# Reading a minibinder's interface with ThiS

The starting design was a helical minibinder of 86 residues, set against strands, loops and a short helix of the sulfur carrier protein ThiS. Nothing was measured: every structure and every effect on binding here is a computed prediction.

Target sequence: MGFAGAGVAHNLQRFRCEPAISDNGRMNIQLNGEPRTLPASATLLDLLAAEQLLQRRVAVEVNGEIVSRSRHAEHVLAEGDVVEIVHALGGG

Starting binder: MPPETRRDTIAVLRAVIAADADQKAFERAMEKFGISSAVVRAWEEAGEYELARFFFELFFILGSESTEEQYRALKDEARRLLRELQ

Here is the predicted structure of the unmutated complex.
Amino acid sequence: MGFAGAGVAHNLQRFRCEPAISDNGRMNIQLNGEPRTLPASATLLDLLAAEQLLQRRVAVEVNGEIVSRSRHAEHVLAEGDVVEIVHALGGG
Amino acid sequence: MPPETRRDTIAVLRAVIAADADQKAFERAMEKFGISSAVVRAWEEAGEYELARFFFELFFILGSESTEEQYRALKDEARRLLRELQ
């Protein structure tokens, strides 16, 4: 994925449209230290649903700040966001 | 514990005790304190495990769905810790 084909690139130009966020409807975030691709404009609630965590007691931080539970459905993720999902002590 | 840290901790404890156990009201009351997992980690690294546990549960009440019993338990622990720090 890198720019290794630069020599060509010029080319070319379309080749690789600049990675404009809106270009392909996808965006990349970090989830607990691992890259994750999501549809553009996905919310935290969408992410939790995809991770099958809607029924689990979790807390979420984005870029080092907690996103309160009531805001998960409204919090739209952005390219490059760093998301940490912290699990409770499990089923207790 | 440094005096400024003690003062800040007492302020959080008092706010937890005073806040309504309604999720939105509670979130609003806590916004100014910057509760995060980093705070929990700092207490753990300092060996203050009761405070680490308290801030961990506070963090989860803010970030997840919580029961009336969990709010009540958090408030009870806040009252206990407040007595110890004063």
């Amino acid at each position: 994925m890198g720019f290794a084909g630069a020599g060509v690139a010029h080319n070319l130009q379309r080749f690789r449209c600049e990675p404009a966020i809106s270009d392909n409807g996808r965006m990349n975030i970090q989830l607990n230290g691992e890259p994750r691709t999501l549809p553009a404009s996905a919310t935290l609630l969408d992410l939790l649903a995809a991770e099958q965590l809607l029924q689990r007691r979790v807390a979420v931080e984005v870029n080092g700040e907690i996103v309160s539970r009531s805001r998960h459905a409204e919090h739209v993720l952005a390219e490059g966001d760093v998301v940490e999902i912290v699990h409770a002590l499990g089923g207790g | 514990m440094p005096p400024e840290t003690r003062r800040d901790t007492i302020a959080v404890l008092r706010a937890v005790i005073a806040a309504d156990a309604d999720q939105k009201a509670f979130e609003r009351a806590m916004e100014k304190f910057g509760i995060s997992s980093a705070v929990v980690r700092a207490w753990e690294e300092a060996g203050e495990y009761e405070l680490a546990r308290f801030f961990f549960e506070l963090f989860f009440i803010l970030g997840s769905e919580s029961t009336e019993e969990q709010y009540r338990a958090l408030k009870d622990e806040a009252r206990r810790l407040l007595r110890e720090l004063q």

The binder's fourth helix lay at the center. Its F59 and F60 rested on the target surface around A59 and V86, while its L62 made a backbone-to-backbone hydrogen bond with target R69. Around them, binder E27 met target S68 and S70, binder S37 bonded to target E61, and binder E57 and E65 paired with target R57 and R69, respectively. Each variant was compared with the baseline, the best design up to that point.

## F to I at position 60, Q to E at position 70

Binder F60 covered target R57, V58, A59, V86, H87 and A88, while binder Q70, in the fifth helix, only grazed R57. When both replacements were introduced, predicted binding improved greatly, and this variant became the baseline.

I60 kept all those neighbors except V86, and E70 formed a salt bridge with target R57. Binder I35 and S64 gained hydrogen bonds to the target backbone, although binder F59 lost some packing. A smaller side chain may have allowed closer seating, and the charge pair may have helped, but their contributions were not separated.

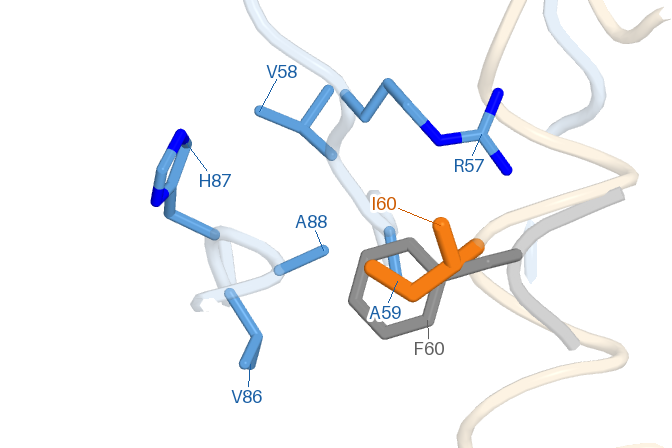
F to I at position 60, with the old side chain gray, the new one orange, and target residues including R57, A59 and H87 blue. The close-ups each come from a single predicted structure, whose polar contacts are dashed; some don't hold up in repeat predictions, and the text doesn't count them.

## E to Q at position 57, S to D at position 66

Binder E57, in the fourth helix, now had no stable target partner, while loop residue S66 hydrogen-bonded to target R57. Carrying both replacements, the binder was predicted to bind far worse than the baseline.

No reliable bound arrangement emerged, so contacts cannot explain the loss. Placing an acid near an arginine was evidently no guarantee of improvement.

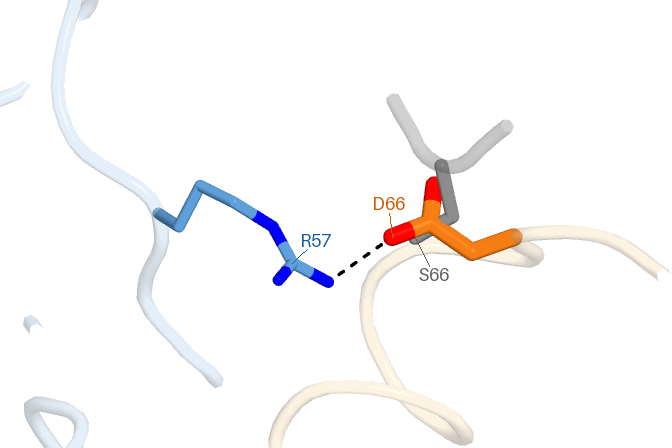
S to D at position 66, beside target R57.

## I to N at position 35, G to F at position 63

Binder loop residue I35 shared a backbone hydrogen bond with target I66, and G63, in the fourth helix, brushed target V58, V67, R69 and H72. Per the model, these replacements probably impaired recognition severely.

The binder could not be placed with confidence. A phenyl ring may not fit where glycine sat, though the polar asparagine could also have contributed.

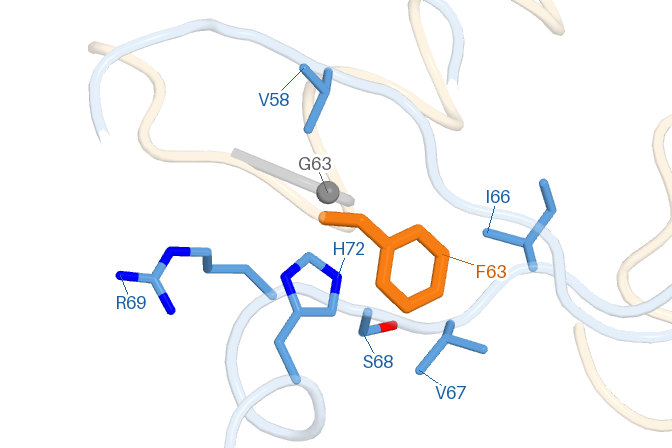
G to F at position 63, with the variant laid onto the earlier pose, near target V58, V67, R69 and H72.

## I to V at position 60

Binder I60 nestled against target R57, V58, A59, H87 and A88. Following this replacement, computed affinity fell far below the baseline's.

The model found no convincing pose. Valine is just one carbon smaller, which suggests that this site needed to be filled quite precisely.

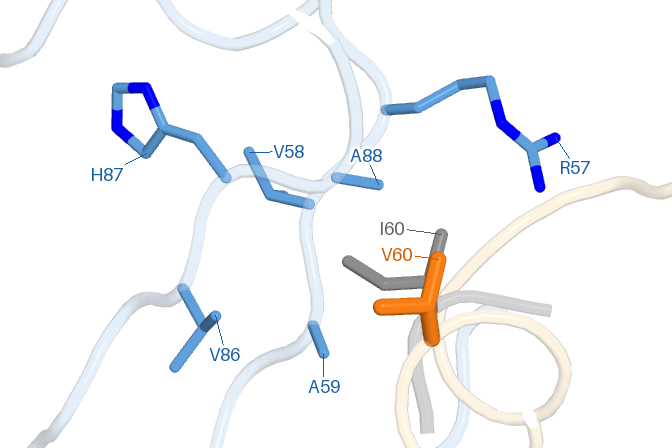
I to V at position 60, among target R57 to A59 and V86 to A88.

## F to L at position 56

Binder F56, in the fourth helix, leaned on target V86. Consider leucine here, which tended to improve modelled binding and was carried forward.

L56 hardly reached V86, and binder E27 and I35 each lost a hydrogen bond to the target backbone. These contacts do not explain the gain.

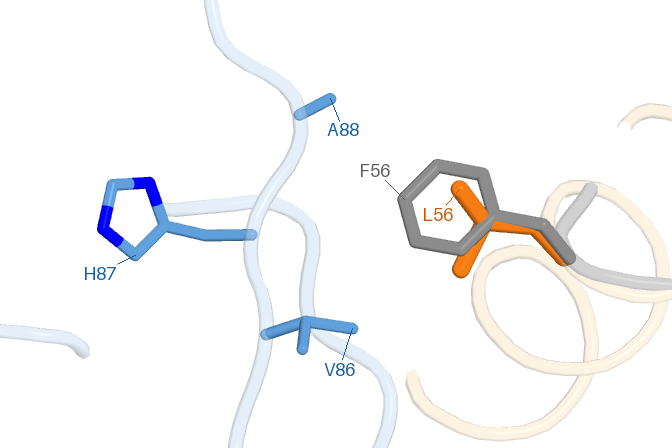
F to L at position 56, beside target V86, H87 and A88.

## L to N at position 62, S to L at position 64

Binder L62 bonded to target R69 through the backbone, while loop residue S64 touched target R57 and hydrogen-bonded to the backbone of target V58. The replacements likely made a far looser binder than the baseline, as modelled.

No dependable complex was obtained. Leucine lacks serine's hydroxyl and asparagine lacks leucine's nonpolar bulk, so either change could have mattered.

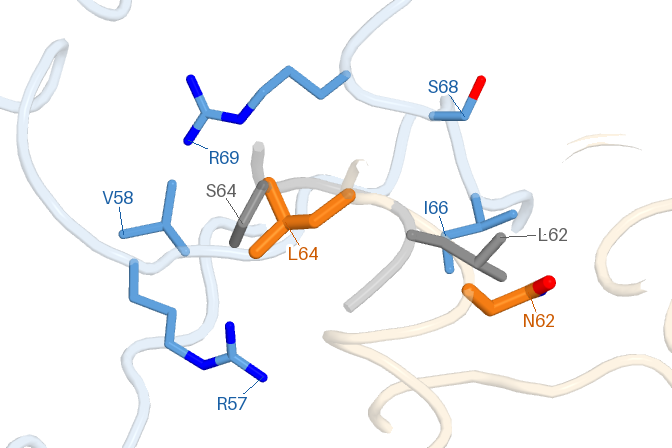
S to L at position 64 and L to N at position 62, near target R57, V58 and R69.

## L to H at position 56, F to M at position 59

Binder L56 skimmed target V86, and binder F59 rested only on target I66. With both replacements introduced, predicted binding improved, making this the new baseline.

H56 hydrogen-bonded to the backbone of target H87 and lay against target L89. M59 spread across target A59, E61, I66 and V86, and the binder's second helix gained contacts with target R69 and S70. Histidine's polar ring and methionine's flexibility both plausibly suited these surfaces, but neither was tested alone.

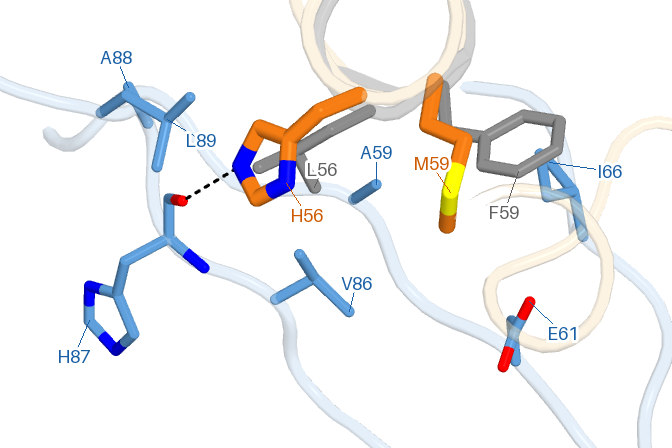
F to M at position 59 and L to H at position 56, with target A59, I66, V86, H87 and L89.

## E to A at position 70

Binder E70 lay against target R57 in a salt bridge. Carrying alanine, the binder was expected to bind much like the baseline, which was retained.

A70 scarcely reached R57, and binder S64 and S66 lost their hydrogen bonds to the target. The salt bridge therefore seemed dispensable, perhaps because water competes well for surface charges.

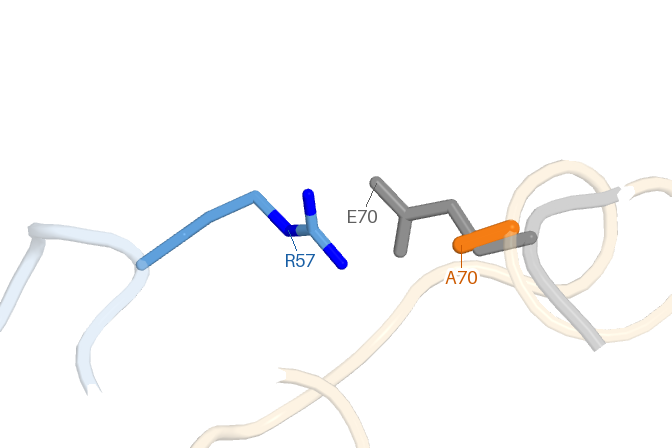
E to A at position 70, beside target R57.

## L to I at position 62

Binder L62 held target R69 backbone to backbone. Per the model, isoleucine probably left recognition intact, and the baseline stood.

I62 kept that bond and added packing against target S68. Elsewhere, binder R53 reached target L89 while binder S64 lost its bond to target V58, so gains and losses may have balanced.

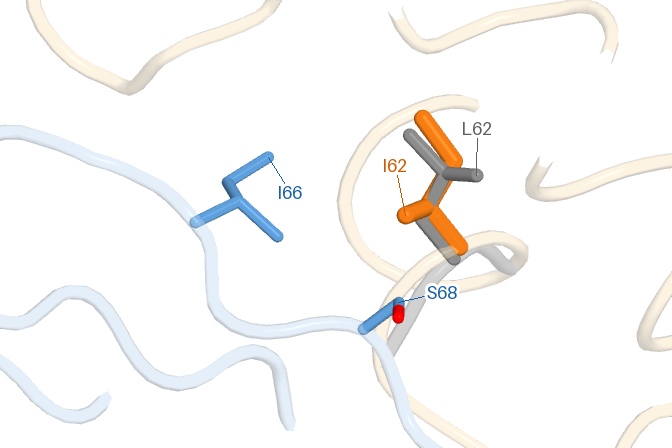
L to I at position 62, near target I66 and S68.

## S to Q at position 36, L to V at position 62

Binder loop residue S36 lightly touched target E61, G64 and I66, and binder L62 had its backbone bond to target R69. Following these replacements, predicted affinity dropped sharply relative to the baseline.

Q36 remained marginal, while V62 kept the bond and met target S68. However, binder Q23, K24 and E27 lost contacts with target R69 and S70. The second helix may have shifted, though neither replacement can be singled out.

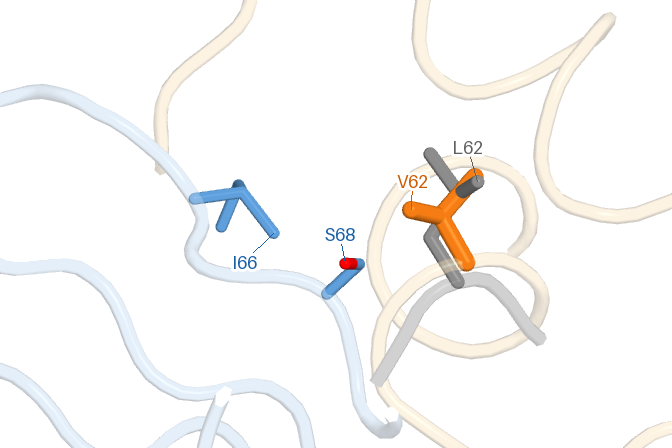
L to V at position 62, near target I66 and S68.

## S to I at position 64

Binder S64 hydrogen-bonded to the backbone of target V58. Consider isoleucine in its place, which worsened computed binding greatly.

I64 pressed against target R57 and V58 without that bond. Binder G63 gained a backbone bond to target R69, but the second helix lost packing along target S68 to S70. Other variants had lost the serine's bond harmlessly, so added bulk seems the likelier cause.

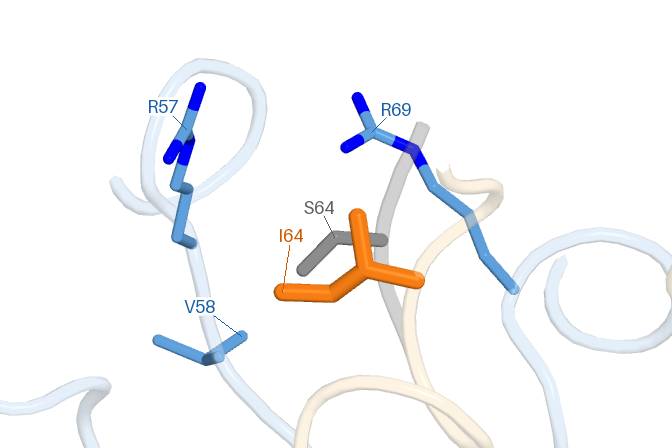
S to I at position 64, with target R57, V58 and R69.

## I to W at position 60, S to D at position 66

Binder I60 contacted target R57, V58, V86, H87 and A88, and binder S66 bonded to R57. In the prediction, this pair likely made the binder much looser than the baseline.

Its placement was uncertain. Tryptophan may have overfilled the site, but D66 had also appeared in an earlier poor variant and could share the blame.

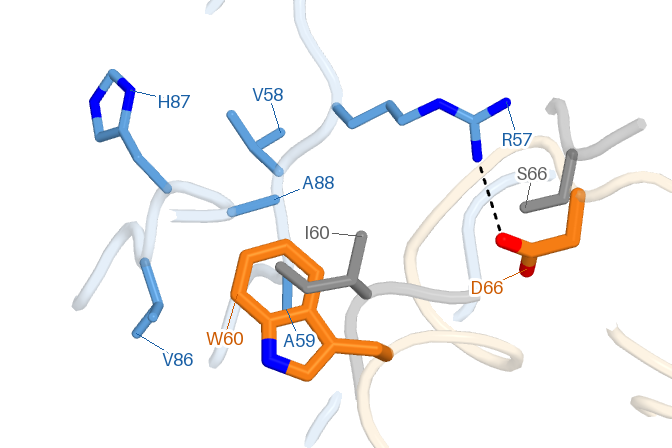
I to W at position 60 and S to D at position 66, near target R57, V58 and V86 to A88.

## I to A at position 60, G to Q at position 63

Binder I60 occupied the same site, while binder G63 sat just within reach of target V58, A59, R69 and H72. When both replacements were introduced, modelled binding weakened drastically.

No trustworthy pose remained. Alanine may have left a hollow, glutamine may have crowded a close approach, or both.

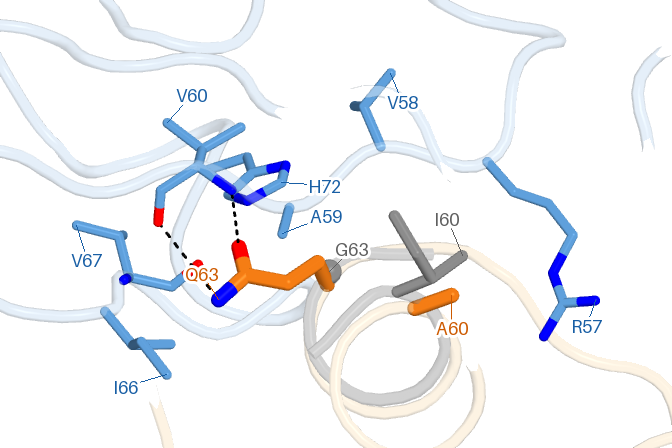
G to Q at position 63 and I to A at position 60, near target R57, V58, A59 and H72.

## S to R at position 37

Binder S37, in the third helix, hydrogen-bonded to target E61 through both backbone and side chain. Carrying arginine, the binder was predicted to bind like the baseline, and the replacement was not kept.

R37 preserved the backbone bond, formed salt bridges with target E61 and E84, and touched target V86. Binder I35 and M59 lost packing, possibly offsetting those gains.

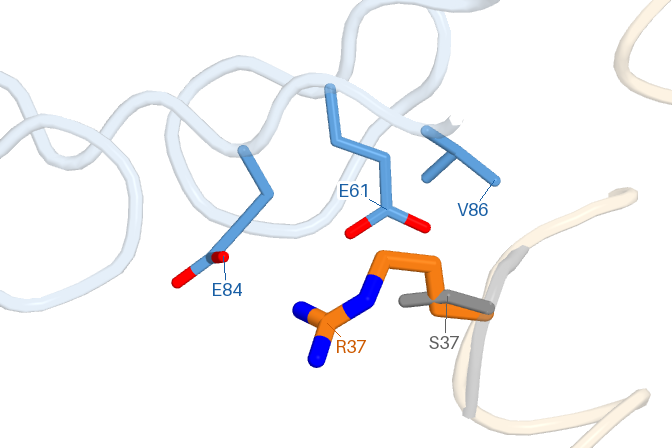
S to R at position 37, with target E61, E84 and V86.

## E to Q at position 27

Binder E27, in the second helix, hydrogen-bonded to target S68 and S70 and to the backbone of target R69 and S70. Per the model, glutamine probably impaired recognition.

Q27 only grazed S68, and binder Q23, K24 and I35 lost packing, although binder G63 gained a backbone bond. A carboxylate probably suits the start of this target helix, where hydroxyls and backbone amides offer hydrogen bond donors.

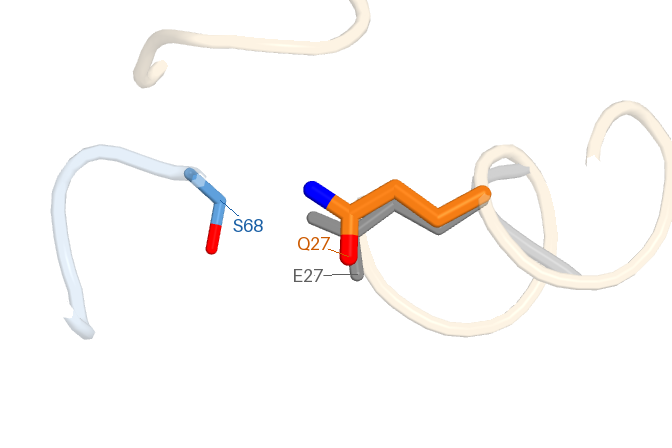
E to Q at position 27, with the old binder laid onto the new pose, beside target S68.

## E to A at position 65, E to N at position 70

Binder E65, in a loop, and E70 formed salt bridges with target R69 and R57, respectively. Following both replacements, predicted affinity was roughly maintained, and the baseline stayed.

Both new residues made only glancing contact with those arginines, suggesting that these charge pairs contributed little overall.

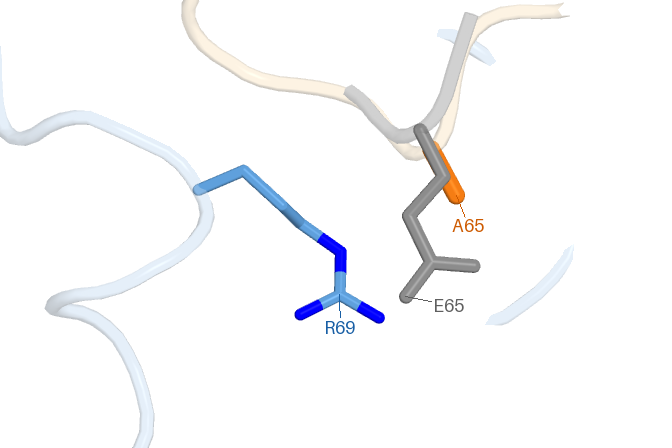
E to A at position 65, beside target R69.

## The resulting design and what ThiS asks of a binder

The best design came from the variant that introduced H56 and M59, and it also carried I60 and E70. It was predicted to bind far better than the start, with a confidently modelled interface.

Final binder: MPPETRRDTIAVLRAVIAADADQKAFERAMEKFGISSAVVRAWEEAGEYELARFFHELMIILGSESTEEEYRALKDEARRLLRELQ

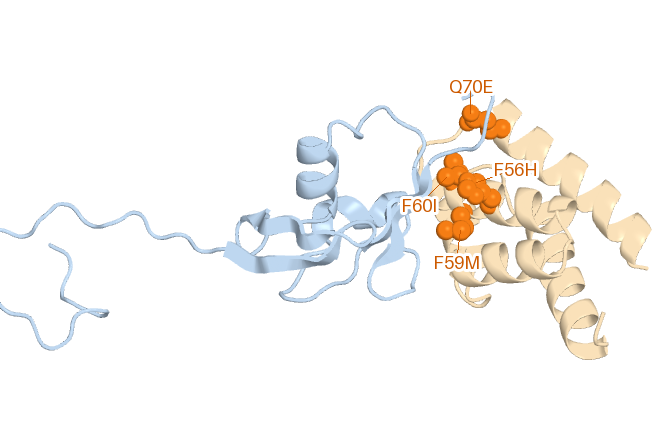
The whole final complex, with the target pale blue, the binder pale orange and side chains that differ from the start as orange spheres.

The predictions favor a closely fitted fourth helix. Binder position 60 did best with isoleucine, and even valine was costly. Histidine at 56 and methionine at 59 worked as a pair, combining a bond to the target backbone with adaptable packing. Position 62 accepted leucine or isoleucine while its backbone bonded to target R69.

Around that center, the predictions favor glutamate at binder position 27 and a small serine at 64. Keeping binder I35, G63 and S66 looks prudent, although they were changed only in pairs. Binder positions 37, 65 and 70 were more forgiving, and adding or removing salt bridges there made little difference. The changes to avoid are underfilling the site at position 60, adding bulk at 64 and probably 63, and neutralizing the charge at 27.